User: The target is a SKP1-like protein from Lamiales: MSSNGPVQKMIVLRSSDGELFEVEEEVALESQTIKHMIEDNCADNSIPVPNVTSKILAKVIEYCKRHVEAAAKSTADGTLTADKVADDDLKAFDTEFVKVDQGTLFDLILAANYLNIKGLLDLTCQTVADMIKGKTPEEIRKTFNIKKDFTPEEEEEVRRENAWAFE

The starting minibinder is: SLKYMFILRKDNKMLWIVIVDEDGLADQYSFGGDYEELKELAEETYEIFLENKDYSAEELEKEVQELVKDLGMEVRVYDLGEDNQ

Advisor: Every structure and every effect on binding here is a computed prediction, not a measurement.

User: Would binder mutations Tyr29Glu/Glu43Arg/Tyr46Asp tighten or loosen the grip? Tyr29 packs against target Ile140, Arg141 and Phe144, Glu43 grazes Asn162, and Tyr46 has no steady partner.

Advisor: Neither, by prediction, so the starting design remains the incumbent. Glu29 only brushes target Asn145, and the other two make no steady contact. The pose shifts, and a new backbone hydrogen bond from binder Ala26 to target Arg141 may offset the lost packing.

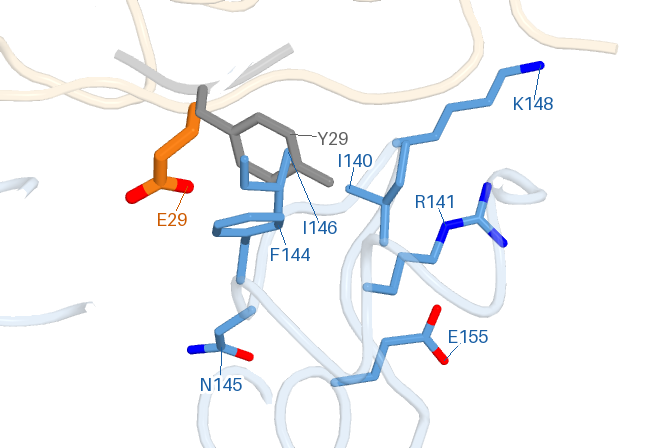
Tyr29Glu near target Ile140, Arg141 and Phe144, with the old side chain gray, the new orange and the target blue. Each close-up shows one of several predicted models, with close polar atoms joined by dashes; a bond that most other predictions lack is treated as absent in the text.

User: Can I order Leu25Met/Asp27Phe/Leu50Met without losing binding? Asp27 forms salt bridges with target Arg141 and Arg159, Leu25 grazes Phe166, and Leu50 has no partner.

Advisor: No, predicted binding drops. Phe27 rests on target Pro137, while the methionines add little. Giving up an acid beside two arginines may be the cost.

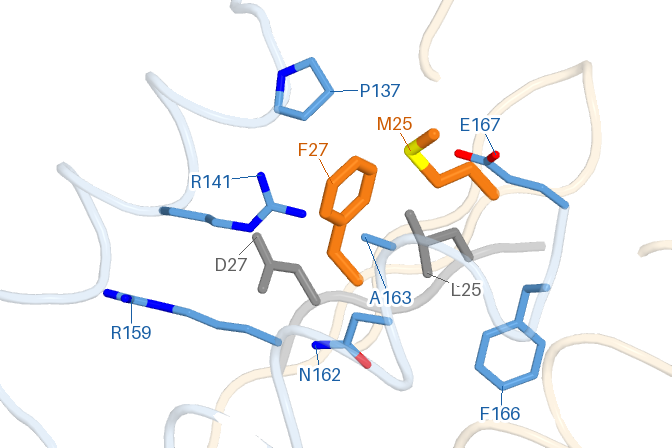
Asp27Phe and Leu25Met with target Pro137, Arg141, Arg159 and Phe166.

User: Does Asp23Glu/Leu50Met/Tyr78Ser improve recognition? Only Tyr78, on strand 4, has steady contacts: target Cys125, Gln126 and Ala129.

Advisor: No, predicted recognition worsens sharply, with no reliable pose. Serine is probably too small to cover the helix surface beneath the ring.

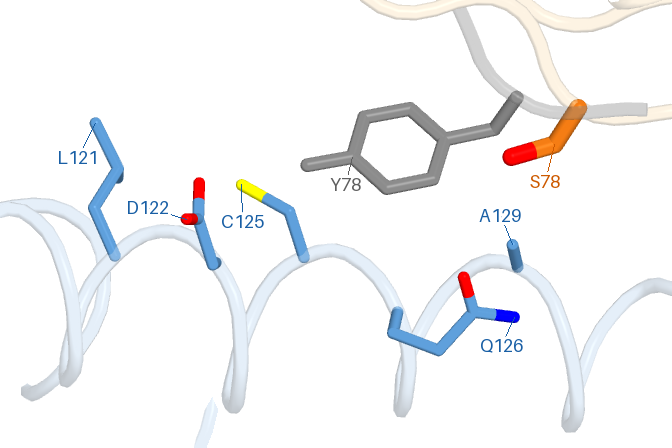
Tyr78Ser with target Cys125, Gln126 and Ala129.

User: How does Arg9Gly/Ile17Thr/Ala26Met stack up against the incumbent? Arg9, on strand 1, hydrogen-bonds to target Asn113 and Asn116 and lies against Leu121. Ile17 meets Phe144, and Ala26 is free.

Advisor: Far behind in predicted binding, and the model cannot place it confidently. Glycine cannot replace arginine's side-chain hydrogen bonds, a plausible cause, though threonine also makes strand 2 less hydrophobic.

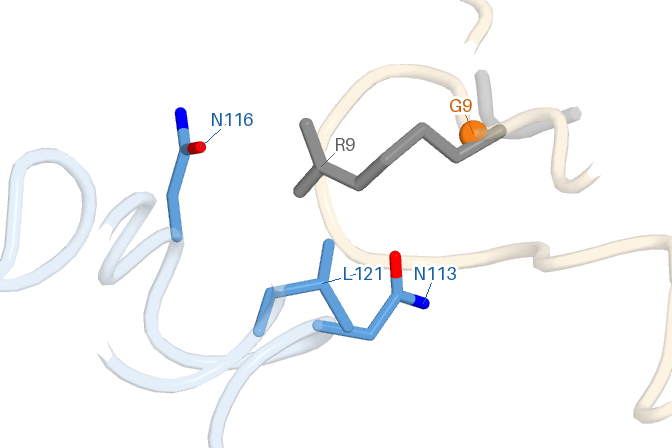
Arg9Gly, overlaid on the earlier pose, with target Asn113, Asn116 and Leu121.

User: Should I expect Arg9Glu/Leu38Phe/Ala42Ser to change binding? Besides Arg9's network, this involves helix residues Leu38, against target Phe150, and Ala42, just reaching Asn162.

Advisor: Expect a large change for the worse, with no dependable pose. Glutamate is shorter and cannot donate arginine's hydrogen bonds, which again casts suspicion on position 9.

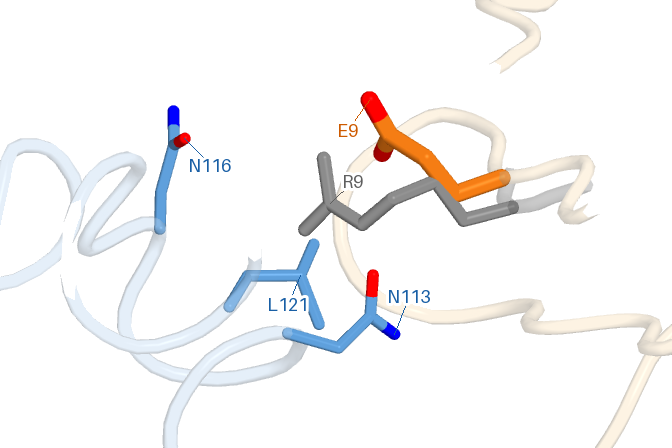
Arg9Glu with target Asn113, Asn116 and Leu121.

User: Say whether Met5Ile/Asp27Glu/Gly81Gln hurts or helps. Met5 sits on target Val128 and Ala129, Asp27 pairs with Arg141 and Arg159, and Gly81 skims Lys133.

Advisor: It hurts predicted binding badly. Glu27 keeps both salt bridges and adds target Lys148, but Ile5 loses Val128, Gln81 has no partner, and binder Ile19 and Tyr29 leave target Phe144. Hydrophobic packing may matter more here than extra charge pairing.

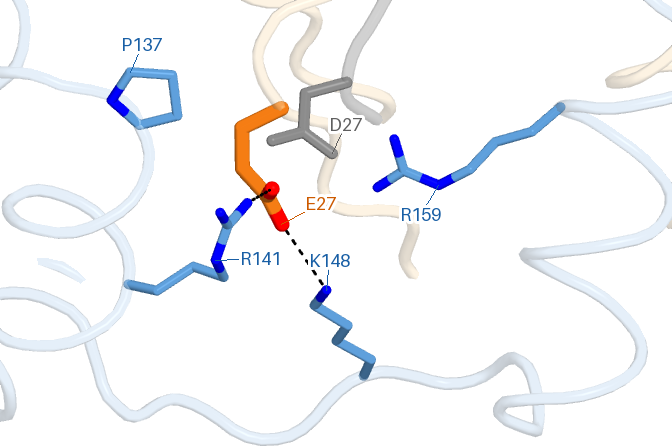
Asp27Glu with target Arg141, Lys148 and Arg159.

User: Would Ile17Lys/Lys39Thr/Glu43Val tighten or loosen the grip? Ile17 contacts target Phe144, Lys39 pairs with Glu157 and Glu161, and Glu43 grazes Asn162.

Advisor: Loosen it greatly, the model predicts, and no convincing pose emerges. Lysine probably suits the hydrophobic spot by target Phe144 poorly, and Thr39 cannot form salt bridges.

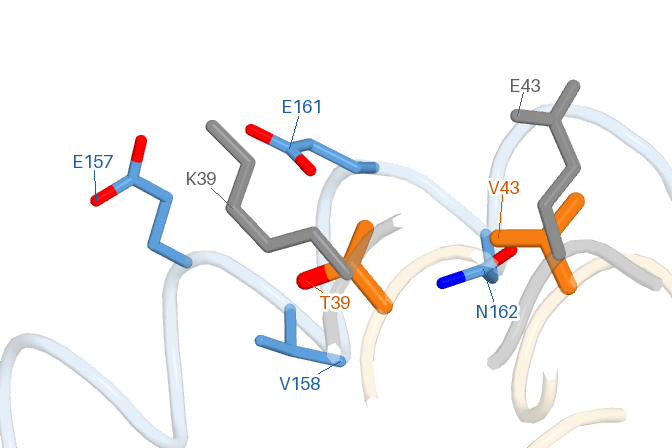
Lys39Thr and Glu43Val, overlaid on the earlier pose, with target Glu157, Glu161 and Asn162.

User: Can I order Met14Ser/Ala26Val/Leu50Lys without losing binding? Loop residue Met14 brushes target Asn113, and the others lack steady contacts.

Advisor: Yes, predicted binding improves, and this candidate becomes the incumbent. Ser14's backbone hydrogen-bonds to target Asn113, Val26 on strand 3 reaches Pro137, and Lys50 stays free. The added bond and nonpolar contact could both contribute.

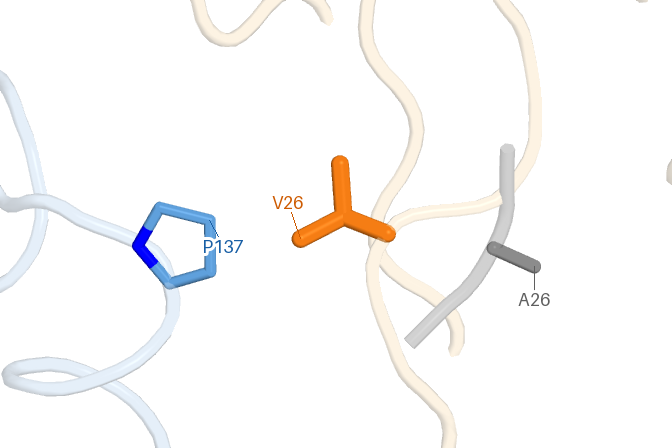
Ala26Val with target Pro137, the old binder overlaid on the new pose.

User: Does Asp11Glu/Leu15Phe/Leu80Ser improve recognition? Asp11 grazes target Asn113, Leu15 packs against it, and Leu80 covers Ala129, Ile132 and Lys133.

Advisor: No, predicted recognition is much worse. Phe15 adds target Ile109, Leu110 and Leu121, but Ser80 keeps only Ile132 and Glu11 has no partner. The pose shifts, pulling binder Ile17 and Ile19 off target Phe144, so the ring's gains apparently cannot cover the losses.

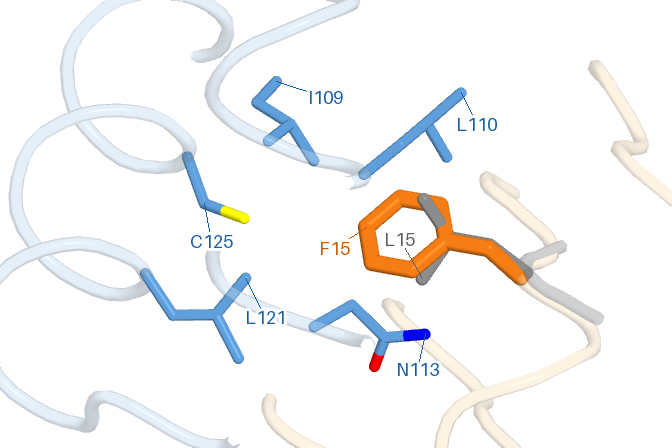
Leu15Phe with target Ile109, Leu110, Asn113 and Leu121, the old binder overlaid on the new pose.

User: How does Ser14Ala/Glu43Trp/Leu80Tyr compare with the incumbent? Ser14's backbone bonds to target Asn113, Glu43 is now free, and Leu80 covers Ala129, Ile132 and Lys133.

Advisor: Far behind by prediction, without a trustworthy pose. Tyrosine may be too bulky where leucine fits, though the other mutations could share the blame.

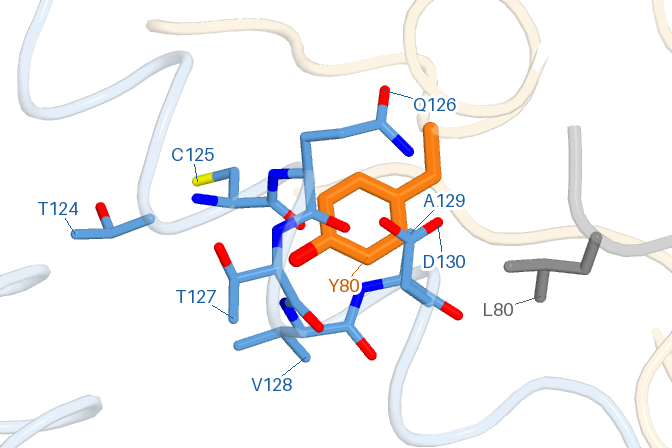
Leu80Tyr, overlaid on the earlier pose, with target Cys125, Val128 and Ala129.

User: Should I expect Leu25Ile/Tyr29Leu/Tyr35Lys to change binding? Leu25 skims target Phe166, Tyr29 now leans on Phe144, and Tyr35 on Glu161.

Advisor: Expect a change for the better, making this the incumbent. Leu29 contacts both target Phe106 and Phe144, Lys35 grazes Phe166, and Ile25 is free. The pose shifts: binder Lys3 gains target Pro137 and Ile140, and binder Asn12 a backbone bond with target Tyr114, though binder Asp27 loses its salt bridge to target Arg141. Leucine may nestle better between the two rings.

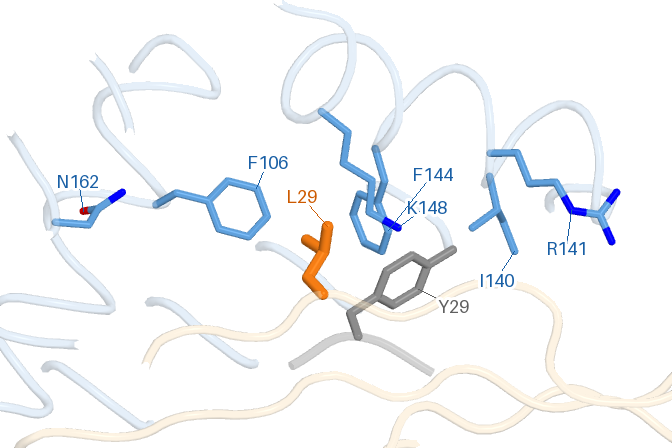
Tyr29Leu with target Phe106 and Phe144.

User: Say whether Met5Arg/Leu15Met/Leu29Met hurts or helps. Met5 contacts target Val128 and Ala129, Leu15 meets Ile109 and Asn113, and Leu29 meets Phe106 and Phe144.

Advisor: It hurts predicted binding severely, leaving the placement uncertain. Arginine's charge on a nonpolar patch is the likeliest cause, since the other swaps are mild.

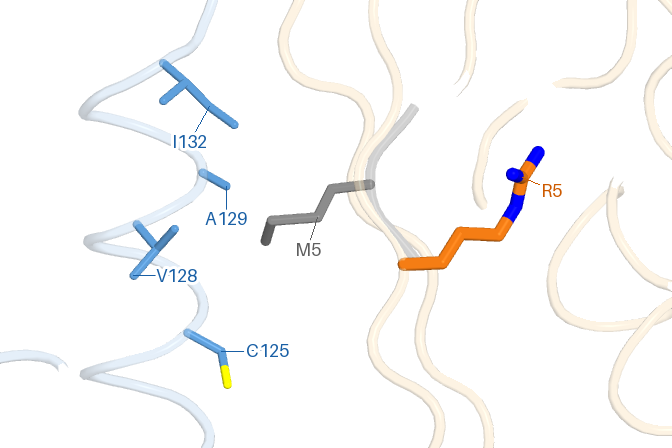
Met5Arg, overlaid on the earlier pose, with target Val128, Ala129 and Ile132.

User: Would Gln28Glu/Leu80Asp/Glu82Lys tighten or loosen the grip? Leu80 packs on target Ala129 and Ile132 and bonds backbone to backbone with Gly134. Glu82 brushes Gly134, and Gln28 is free.

Advisor: Loosen it greatly in the prediction, with no credible pose. Aspartate, like serine and tyrosine, is probably a poor substitute for leucine on this hydrophobic surface.

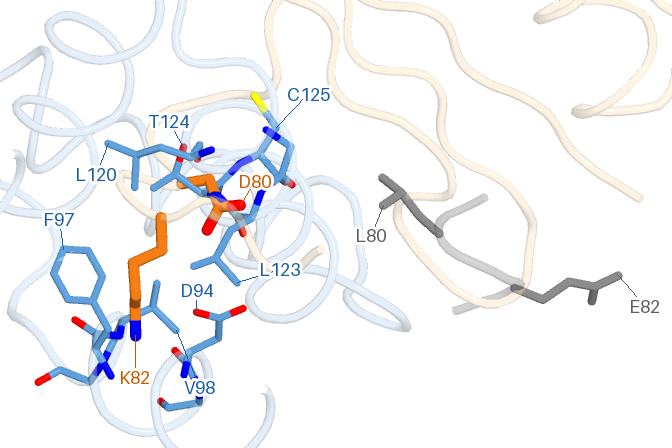
Leu80Asp and Glu82Lys, overlaid on the earlier pose, with target Asp122, Leu123 and Cys125.

User: Can I order Asp21Glu/Glu82Asn/Asp83Glu without losing binding? Asp21 grazes target Pro137, Glu82 grazes Gly134, and Asp83 rests on Thr136.

Advisor: Yes, predicted binding holds about steady, and the incumbent stays. All three keep their contacts, suggesting that these edge positions tolerate similar polar residues.

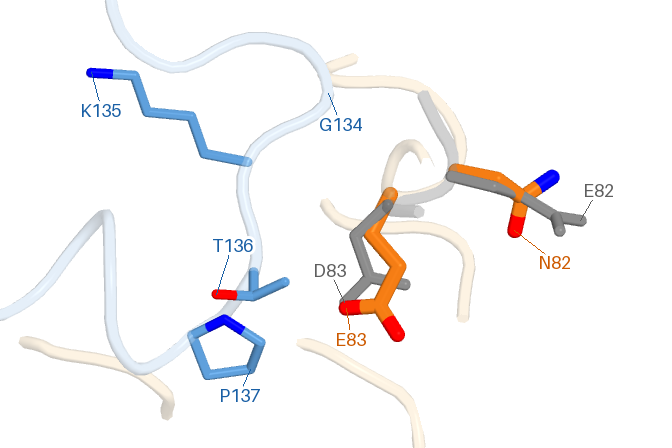
Asp83Glu and Glu82Asn with target Gly134 and Thr136.

User: Does Val26Ala/Leu29Tyr/Lys50Leu improve recognition? Val26 packs on target Pro137 and Ile140, its backbone bonding to Arg141. Leu29 meets Phe106 and Phe144, and Lys50 is free.

Advisor: No, predicted recognition worsens. Ala26 hardly reaches target Pro137, Tyr29 trades both phenylalanines for Ile146, and the pose shifts. These reversions suggest that Val26, Leu29 or both contributed to the earlier gains.

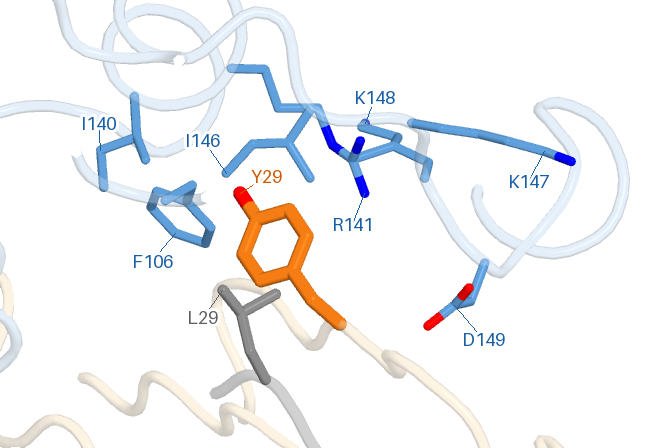
Leu29Tyr with target Phe106 and Ile146.

User: How does Asn12Phe/Gly32Trp/Asp83Gln stack up? Loop residue Asn12 hydrogen-bonds to target Thr33, Asn113 and Tyr114, Gly32 skims Ala165 and Phe166, and Asp83 rests on Thr136.

Advisor: Far behind in predicted binding. The pose shifts, and Phe12 packs on target Tyr114 but keeps only the backbone bond to Asn113. Trp32 reaches Phe150, while Gln83 loses contact. The added rings probably cannot replace asparagine's polar network.

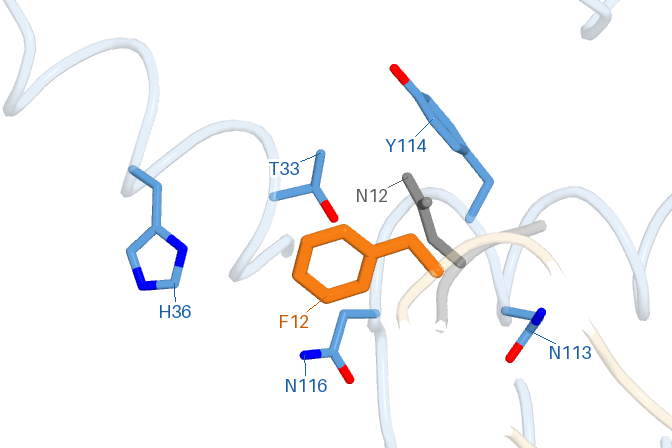
Asn12Phe with target Thr33, Asn113 and Tyr114, the old binder overlaid on the new pose.

User: Should I expect Lys13Glu/Val26Ser/Lys53Arg to change binding? Lys13 brushes target Asn113, Tyr114 and Glu167, Val26 contacts Pro137, Ile140 and Arg141, and Lys53 is free.

Advisor: Expect a change for the worse. Ser26 keeps only target Pro137, Glu13 only grazes Asn113, and Arg53 stays free. Like alanine, serine seems too small to reach Ile140.

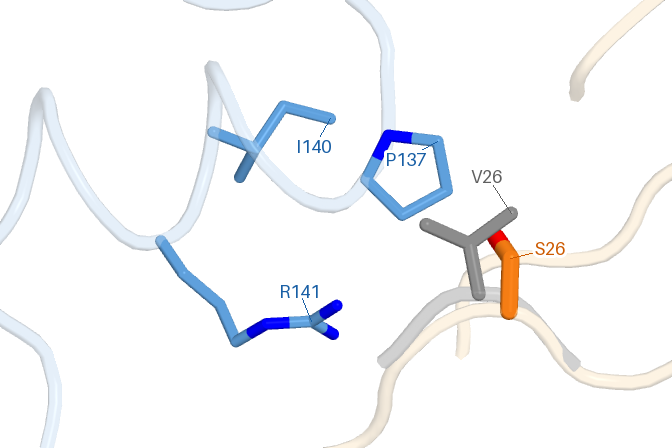
Val26Ser with target Pro137, Ile140 and Arg141.

User: Say whether Lys3Thr/Arg9Leu/Tyr78His hurts or helps. Lys3 lies along target Thr136, Pro137 and Ile140, Arg9 bonds to Asn113 and Asn116, and Tyr78 covers Cys125, Gln126 and Ala129.

Advisor: It hurts predicted binding greatly, and the binder sits differently. His78 keeps its partners, but Thr3 loses contact and Leu9 merely leans on target Asn113. Both positions probably need a longer side chain, and position 9 a hydrogen-bond donor.

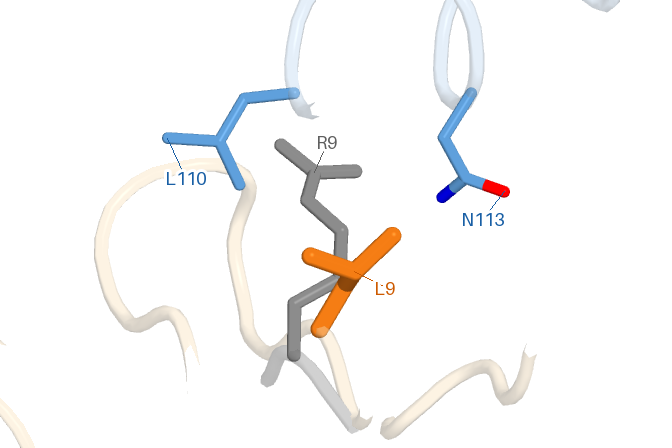
Arg9Leu with target Leu110 and Asn113, the old binder overlaid on the new pose.

User: Which design comes out best, and what does this target want?

Advisor: The best carries Met14Ser/Leu25Ile/Ala26Val/Tyr29Leu/Tyr35Lys/Leu50Lys. Its predicted binding is far better than the start's, with a confidently modelled interface: SLKYMFILRKDNKSLWIVIVDEDGIVDQLSFGGDKEELKELAEETYEIFKENKDYSAEELEKEVQELVKDLGMEVRVYDLGEDNQ

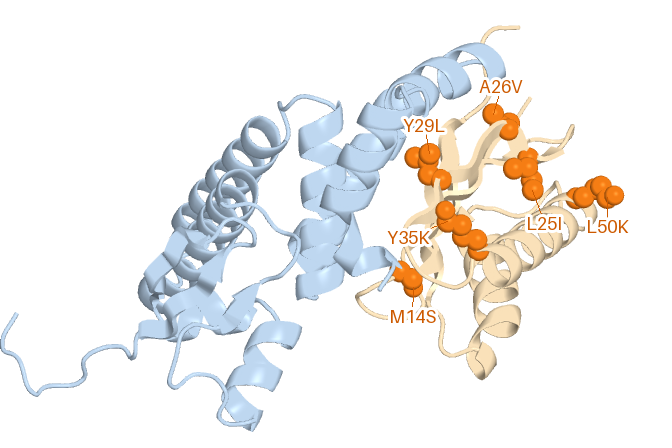
The final complex, target pale blue and binder pale orange, with mutated side chains as orange spheres.

Mutations always come in groups, so each position's role is an inference. The predictions favor a polar anchor: binder Arg9, Asn12 and the Ser14 backbone, hydrogen-bonding around target Thr33, Asn113, Tyr114 and Asn116.

Beside it, they favor well-fitted packing from the binder's strands. Met5, Tyr78 and Leu80 cover the target helix from Cys125 to Ile132. Val26 and the long chain of Lys3 meet target Pro137 and Ile140, while Leu29 meets target Phe106 and Phe144.

They disfavor replacing binder Arg9 or Asn12, putting charges at 5 or 80, and shrinking 26 or 78 to a very small residue. Similar polar swaps at 21, 82 and 83 appear tolerated, and extra salt bridges or aromatic contacts do not seem to repay the loss of established packing and hydrogen bonds.